# Designing a minibinder against cysteine methyltransferase

The target is a cysteine methyltransferase from Actinomycetes.

Target sequence: MDDLTVERVLRTVEVIPPGRVASYGQVGDVCGLGARQVGRIMSQWGSGVPWWRVTSADGDLPVPLVARARVRWDEEGIELKPNGRGCRMRRYRADHGQLSADAERVWADLPEHENPPEGADPPEQPAPAPAPDA

Starting binder: ENYFFDFYQVMLDLKDELLKELGLDEKSEEYEKVDDAYKDIINKTMLELLKEGILELPFGNEQ

Folding the sequences together gives this model.
Amino acid sequence: MDDLTVERVLRTVEVIPPGRVASYGQVGDVCGLGARQVGRIMSQWGSGVPWWRVTSADGDLPVPLVARARVRWDEEGIELKPNGRGCRMRRYRADHGQLSADAERVWADLPEHENPPEGADPPEQPAPAPAPDA
Amino acid sequence: ENYFFDFYQVMLDLKDELLKELGLDEKSEEYEKVDDAYKDIINKTMLELLKEGILELPFGNEQ
Repeated sequence: MDDLTVERVLRTVEVIPPGRVASYGQVGDVCGLGARQVGRIMSQWGSGVPWWRVTSADGDLPVPLVARARVRWDEEGIELKPNGRGCRMRRYRADHGQLSADAERVWADLPEHENPPEGADPPEQPAPAPAPDA
Repeated sequence: ENYFFDFYQVMLDLKDELLKELGLDEKSEEYEKVDDAYKDIINKTMLELLKEGILELPFGNEQ
């Protein structure tokens, strides 16, 4: 998974409004990925973003995370369903069009949305070396 | 390396395929009962795999 793809997903999750949730599939639709790929990215890199706002299509989280998510949901006014598995998606779903628009806005400064950096100037600096800098 | 949410999605996809193969009316109580029972199986399975070390929680060792 390349870094720009991961960054697009993480930024999309960061702009889910507090008190709203989006399914893994919804985030995937915004980012051009499948729900499983979103899940993998969240598993590997999701600790720094509001992961409790990303759920199954039914508003569920895996049971081992519900207690942890509930701390955040209480702060944001997201009510737990009576069955304890998650929240009611129909009540808390983030608007898809608004999420897509917000994601595009926060992606705008990523390299793929801009011309290549100035390092493409041939006279002095072959600055866009093909090799990645650590 | 961490597959926790990926595995969860796989199990949910399998649940949806099972419900489709059973041919139950999505508005029926039978559909809801099978859906509910399968979700319990998913969560039990994930807890067992965590205990066996086959799955790891995301976000480090905050179990």

Every structure described here, and every gain, loss or lack of change, is a computational estimate rather than a measurement.

## The first helix and the C-terminal loop

The first candidate combines D6A and P58L. In the binder's first helix, D6 lies against target R36 and R40, while P58, in its C-terminal loop, touches target S43 and L65. The pair is predicted to be severely damaging, and the starting design remains the current lead. No reliable binding arrangement emerges, so contacts cannot show whether losing the acid or the rigid proline matters more.

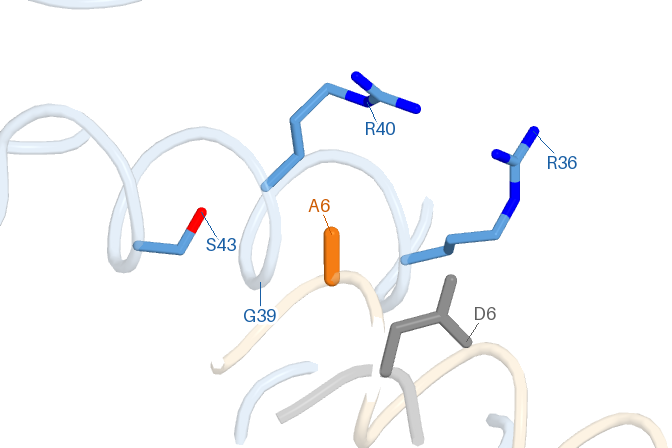
D6A is shown with target R36, G39, R40 and S43, with the old side chain in gray, the new one in orange and target residues in blue. These views use one predicted model apiece and draw its polar contacts as dashes; the text follows the consensus of the predictions, so the two can differ.

F4L and Y8V replace two aromatic residues in the first helix. F4 rests on target P62, P64 and L65 and has a backbone hydrogen bond to S43; Y8 covers target L61 and P62. The modelled interface deteriorates. L4 retains only target P62, which V8 scarcely reaches, suggesting that smaller side chains cannot span this hydrophobic surface.

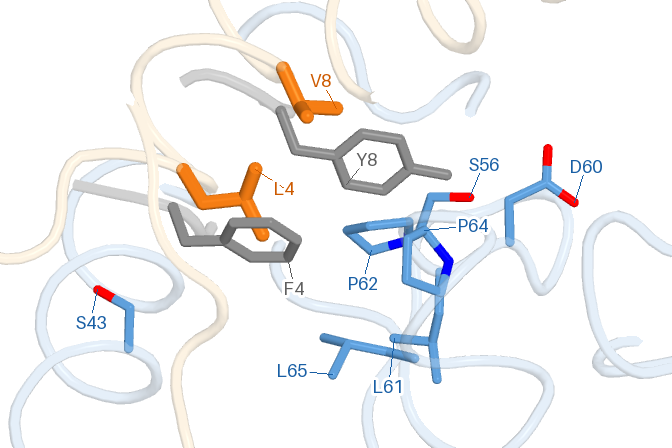
F4L and Y8V are shown with target S43, L61, P62, P64 and L65.

Next come D36N and L57E. Binder D36, in the second helix, forms a salt bridge with target R85, and loop residue L57 grazes target P64 and L65. This candidate ranks lower. N36 hydrogen-bonds to target R85 without pairing its charge, while E57 touches target L65 and forms a salt bridge with R68. The lost charge pair may outweigh the new one.

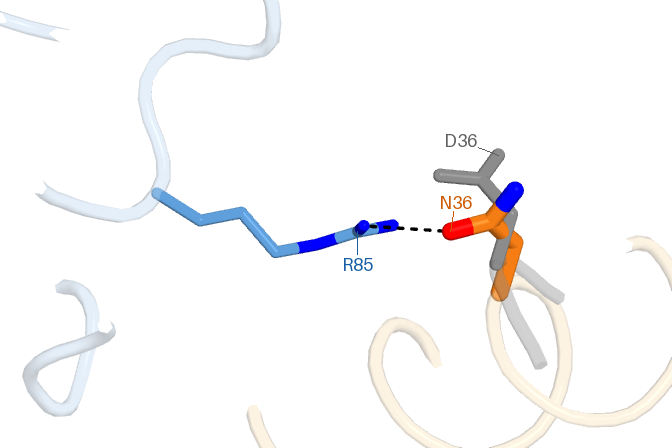
D36N is shown beside target R85.

F5E is paired with L57W, at the same lightly engaged loop position. In the first helix, F5 contacts target Y24, G39, M42, S43, P62 and L65. The combination is expected to reduce affinity. E5 hydrogen-bonds to target Y24 and the S43 backbone but gives up M42, P62 and L65, while W57 settles on target P64. Partly burying a charge may cost more than these bonds return.

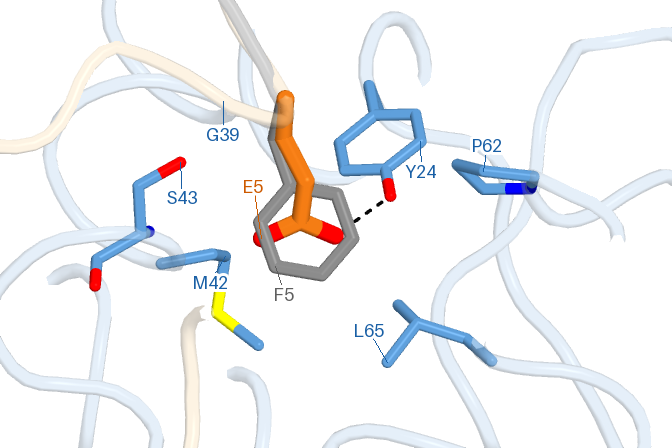
F5E is shown among target Y24, G39, M42, S43, P62 and L65.

F5S replaces the same widely connected ring, alongside L50M in the second helix, where L50 touches target P64. The result is predicted to be deleterious. S5 hydrogen-bonds to target Y24 but covers less surface, and M50 keeps the leucine's contact. Serine may be too small for the site.

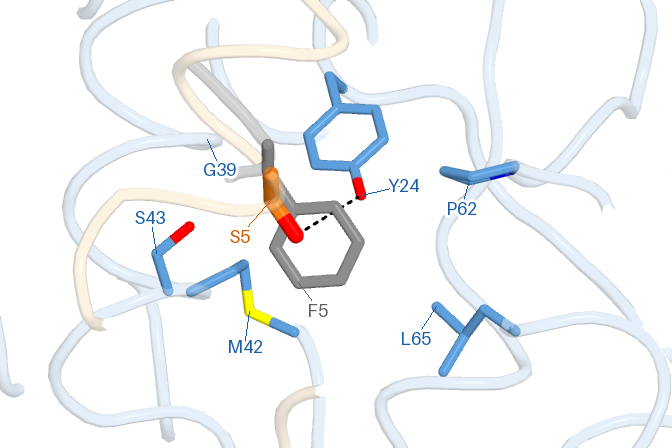
F5S is shown among target Y24, G39, M42, S43, P62 and L65.

P58Y and F59I alter adjacent loop residues: P58 touches target S43 and L65, and F59 lies against target G46, S47 and W51. The candidate ranks far lower. Its placement on the target is too uncertain to interpret, although losing both a backbone constraint and a flat ring could plausibly unsettle the loop.

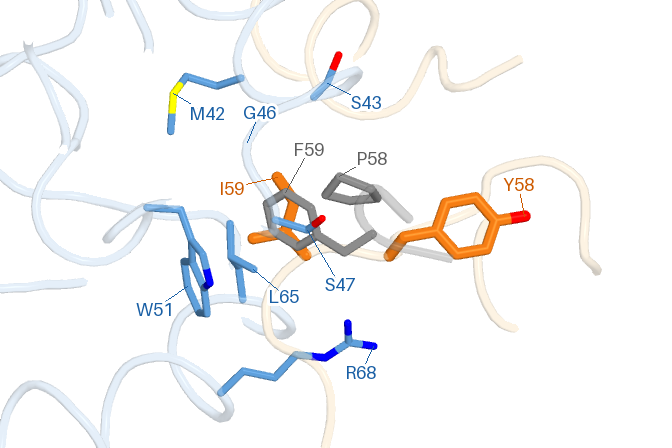
P58Y and F59I are shown with target S43, G46, S47, W51 and L65.

## Around target Y24, S43 and P62

N2H and F4V change the binder's N-terminal region. N2 touches target S43 and makes a backbone hydrogen bond to Q44, while F4 spans target P62, P64 and L65. The modelled interface deteriorates, leaving the starting design as the current lead. H2 finds no stable partner, V4 keeps only target P62, and binder F5 loses its hold on target M42 and L65. The start of the helix appears less well seated.

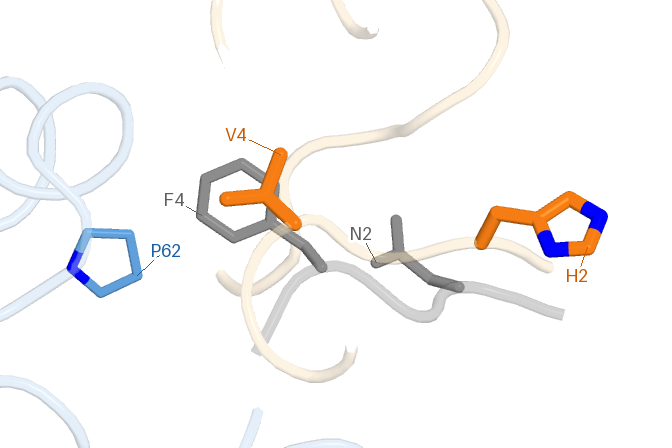
F4V and N2H are shown with target P62, the old binder superimposed on the new pose.

F5N and D6E come next. F5 fills the site around target Y24, M42 and S43, and D6 lies against target R36 and R40. The pair is predicted to be beneficial, and both substitutions enter the current lead. N5 hydrogen-bonds to target Y24 and S43 while staying against G39, and E6 keeps both arginine contacts. A neutral amide may suit this site by reaching further than serine without the charge of glutamate, though the longer acid at position 6 could also explain the gain.

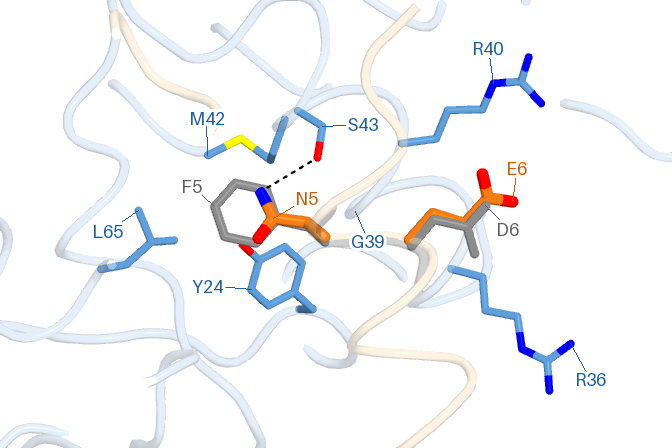
F5N and D6E are shown with target Y24, R36, G39, R40 and S43.

Y8W enlarges the ring over target L61 and P62, while G60E replaces a loop glycine with a backbone hydrogen bond to target R68. Together they are expected to enhance affinity, and both are carried forward. W8 retains the tyrosine's contacts and extends to target S56 and D60, whereas E60 only brushes target R68. The broader ring is the likelier contributor, though it is not tested alone.

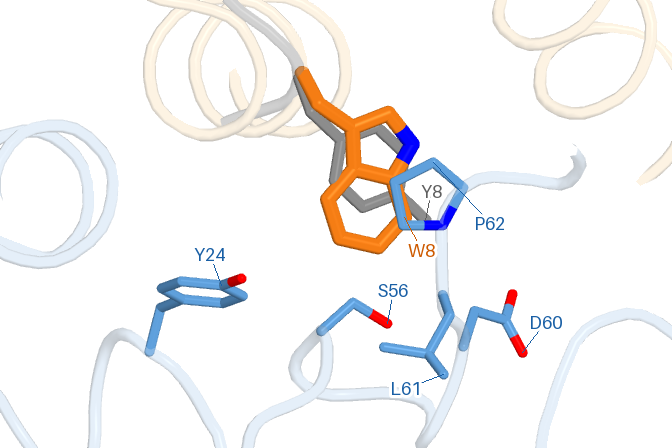
Y8W is shown with target Y24, S56, D60, L61 and P62.

W8Y restores tyrosine where W8 covers target S56, D60, L61 and P62, and Q9E adds a charge where Q9 touches target A35 and R36. This candidate ranks below the current lead. Y8 retreats to target L61 and P62; E9 adds target Y24 but forms no salt bridge with R36. The result is consistent with a preference for the larger ring.

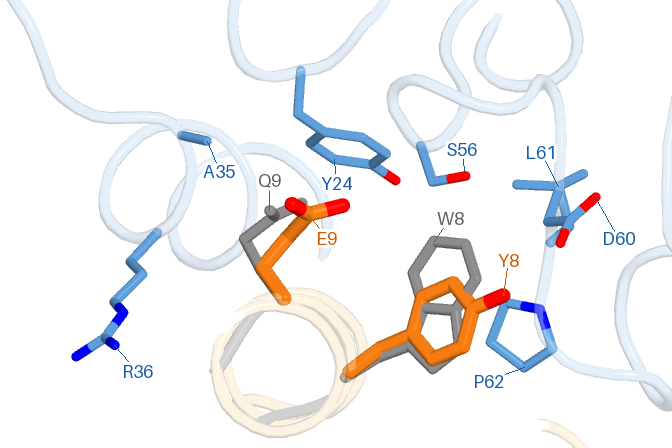
W8Y and Q9E are shown with target Y24, A35, R36, S56, D60, L61 and P62.

## The target's arginines and neighbouring surfaces

L57F and E62G replace loop residues with only glancing contacts, L57 to target P64 and L65, and E62 to target R68 and R72. The modelled interface deteriorates sharply. F57 lies against target P64, L65 and R68, but binder P58 loses its backbone hydrogen bond to R68, and G62 remains peripheral. Losing that bond and a negative charge near the arginines may outweigh the added packing.

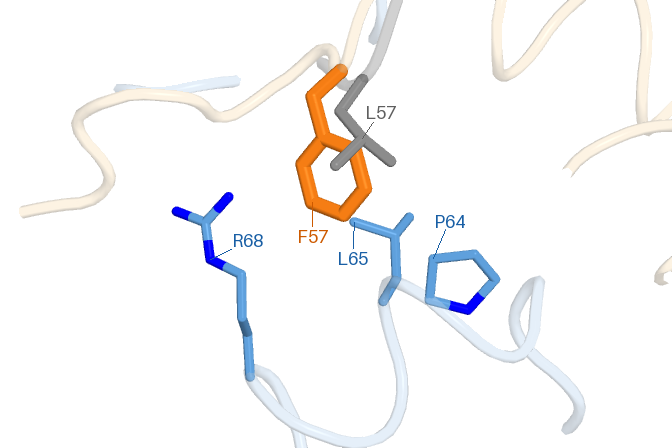
L57F is shown with target P64, L65 and R68.

Y3Q accompanies E6D. Binder Y3 skims target R40 and S43, while E6 touches target R36 and forms a salt bridge with R40. A large reduction in affinity is expected. Q3 has no persistent contact, and D6 keeps the salt bridge but loses its packing against the arginines. Binder N5 also loses its hydrogen bond to target Y24 and its backbone bond to S43, suggesting that one or both substitutions disturb the helix's seating.

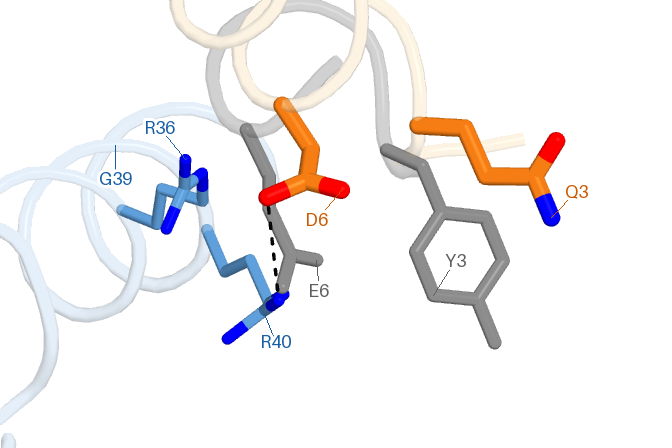
E6D and Y3Q are shown with target R36, G39 and R40.

N2L and F4E follow, with N2 resting on target S43 and F4 on target P62 and L65. They are predicted to be strongly deleterious. L2 disengages, E4 touches only target P62, and binder N5 loses its hydrogen bonds to target S43. A carboxylate is probably a poor match for this nonpolar patch, where leucine and valine also cover less than phenylalanine.

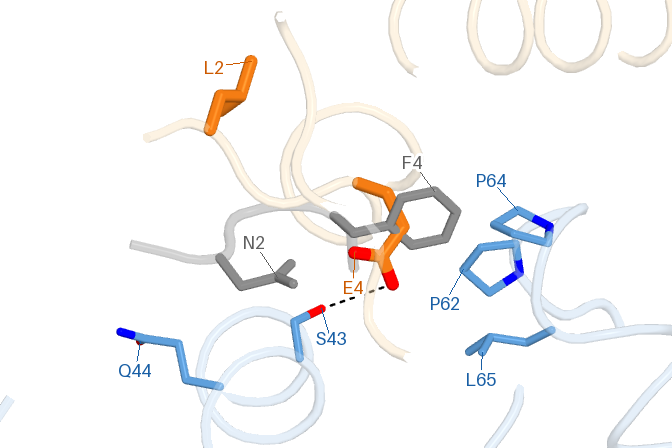
F4E and N2L are shown with target S43, Q44, P62, P64 and L65.

D36Y replaces an acid paired with target R85, and F59H replaces a ring that now contacts target M42, G46, S47, W51 and L65. The candidate ranks much lower. Y36 lies against target N83 and R85 without a salt bridge. H59 gains a hydrogen bond to target S47 but no longer reaches M42 or L65. Either the missing charge pair or the reduced hydrophobic contact could be responsible.

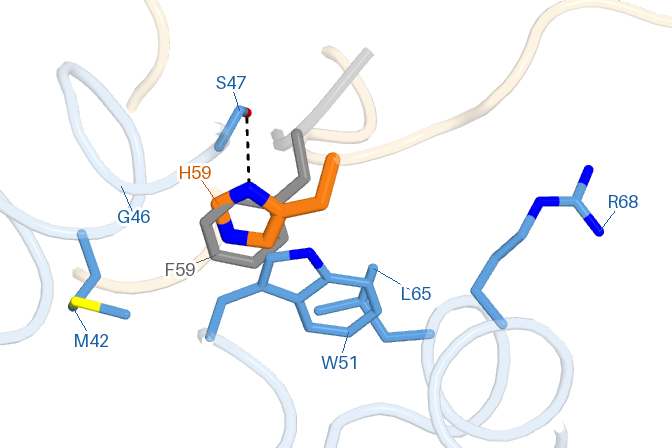
F59H is shown with target M42, G46, S47, W51, L65 and R68.

Q9V is combined with L57E. Binder Q9 sits against target A35 and R36, and L57 makes only slight contact with target P64 and L65. The modelled interface improves, and both substitutions join the current lead. V9 keeps the glutamine's partners and adds target Y24, while E57 forms a salt bridge with target R68. Nonpolar packing and charge pairing may both contribute. The same bridge appears in the lower-ranking candidate with D36N, which casts suspicion on that substitution without proving L57E beneficial alone.

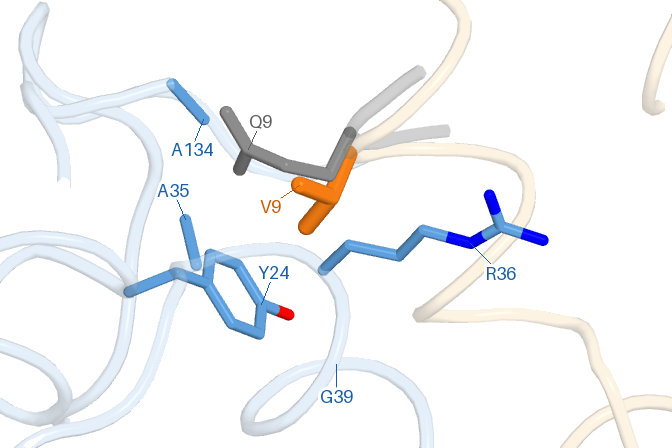
Q9V is shown with target Y24, A35, R36 and G39.

## The central surface and its edges

N5F and P58Y revisit two positions. N5 hydrogen-bonds to target Y24 and touches G39, M42 and S43; P58 rests on target L65, with a backbone hydrogen bond to R68. The pair is predicted to be damaging. F5 reaches target W51 and L65 but cannot hydrogen-bond to Y24, and Y58 trades the proline's contacts for a faint touch on target S47. Either loss could account for the decline.

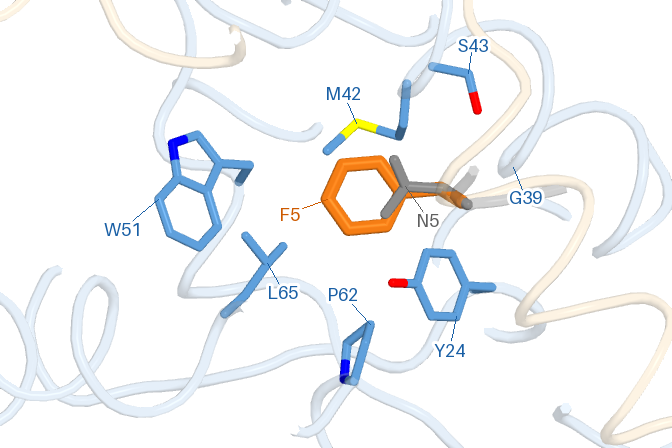
N5F is shown with target Y24, G39, M42, S43, W51 and L65.

N43L and M46W lie in the second helix, where N43 hydrogen-bonds to the backbone of target V63 and M46 touches target P62. Predicted affinity falls steeply. L43 contacts target V63 and P64 without the hydrogen bond, and W46 moves onto target P64, which binder L47 and L50 no longer touch. The bulky ring may displace its neighbours just as a polar anchor is removed.

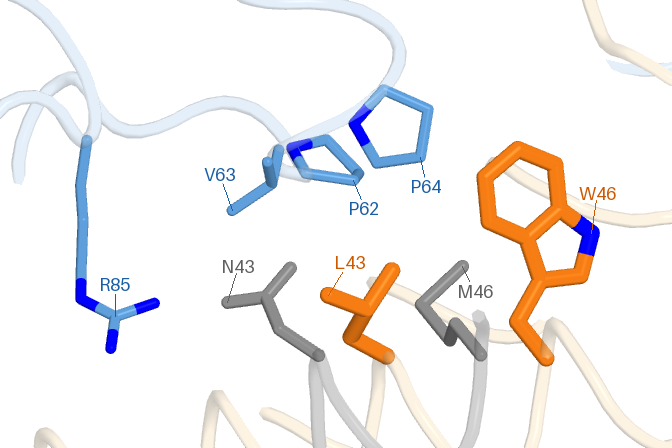
N43L and M46W are shown with target P62, V63, P64 and R85.

E1M and Y3W alter the N-terminus, where E1 touches target Q44 and Y3 grazes target S43 and Q44. This candidate ranks lower. M1 keeps the contact with target Q44, and W3 hardly reaches target S43. These nearly unchanged contacts do not explain the result.

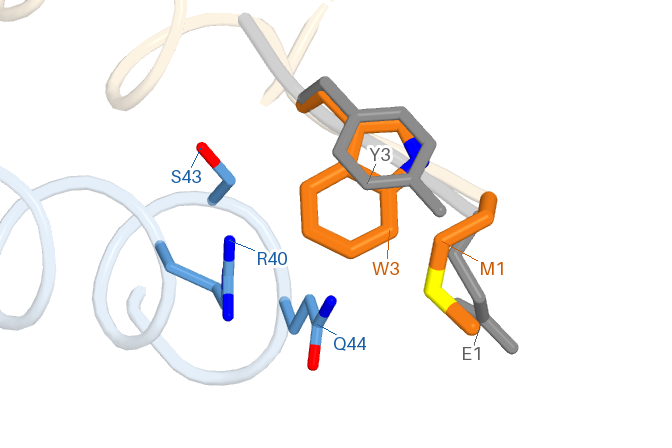
Y3W and E1M are shown with target R40, S43 and Q44.

W8F and F59G change two aromatic positions. W8 covers target Y24, D60, L61 and P62, and F59 lies among target M42, G46, S47, W51 and L65. The combination is predicted to be highly deleterious. F8 keeps the same partners, but G59 loses all of the ring's packing and only brushes target R68. Removing F59 is therefore the likelier cause.

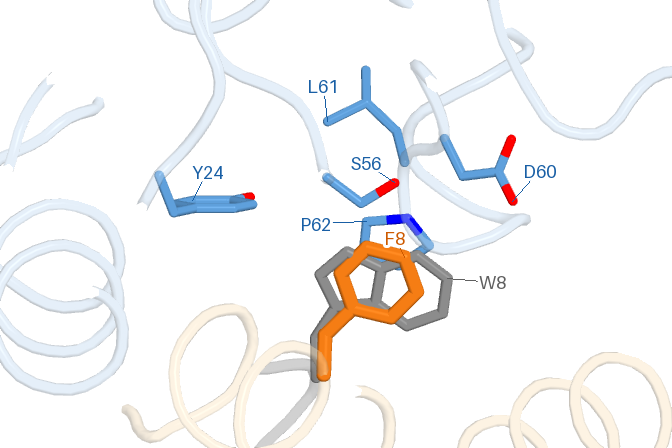
W8F is shown with target Y24, S56, D60, L61 and P62.

## The interface as a whole

The best design carries F5N, D6E, Y8W, Q9V, L57E and G60E. It ranks far higher than the starting design, and its interface is predicted with confidence.

Final binder: ENYFNEFWVVMLDLKDELLKELGLDEKSEEYEKVDDAYKDIINKTMLELLKEGILEEPFENEQ

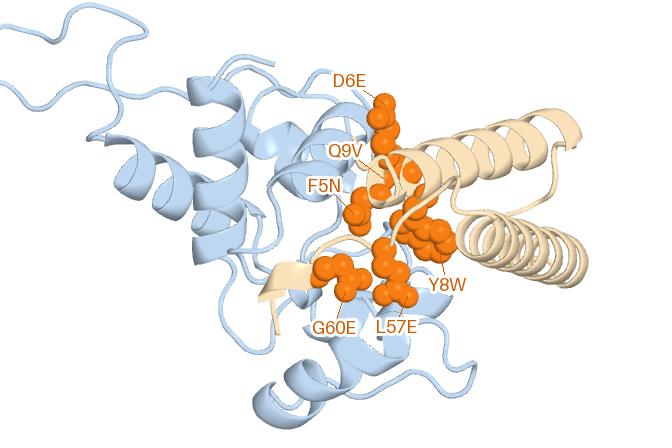
The final complex is shown with the target in pale blue, the binder in pale orange and side chains that differ from the start as orange spheres.

Because substitutions arrive in pairs, preferences at single positions remain inferences. The predictions favor aromatic anchors: binder F4 over target P62, P64 and L65, W8 across target Y24 and D60 through P62, and F59 against target M42 and W51. Binder V9, M46, L47 and L50 add nonpolar packing, and every candidate that replaces binder P58 ranks lower.

Among these anchors, the predictions favor neutral amides, with N5 bonding to target Y24 and N43 to the backbone of target V63. Around them, they favor acids facing the target's arginines: E6 near R36 and R40, D36 at R85, E57 at R68 and E62 near R72. Binder D40 also pairs with target R85, and K39 with target D58 and D60, although neither is varied.

The changes to avoid, by these predictions, are shrinking the aromatic anchors, placing a charge at binder position 4 or 5, removing acids near the arginines, and adding bulk at the expense of existing hydrogen bonds.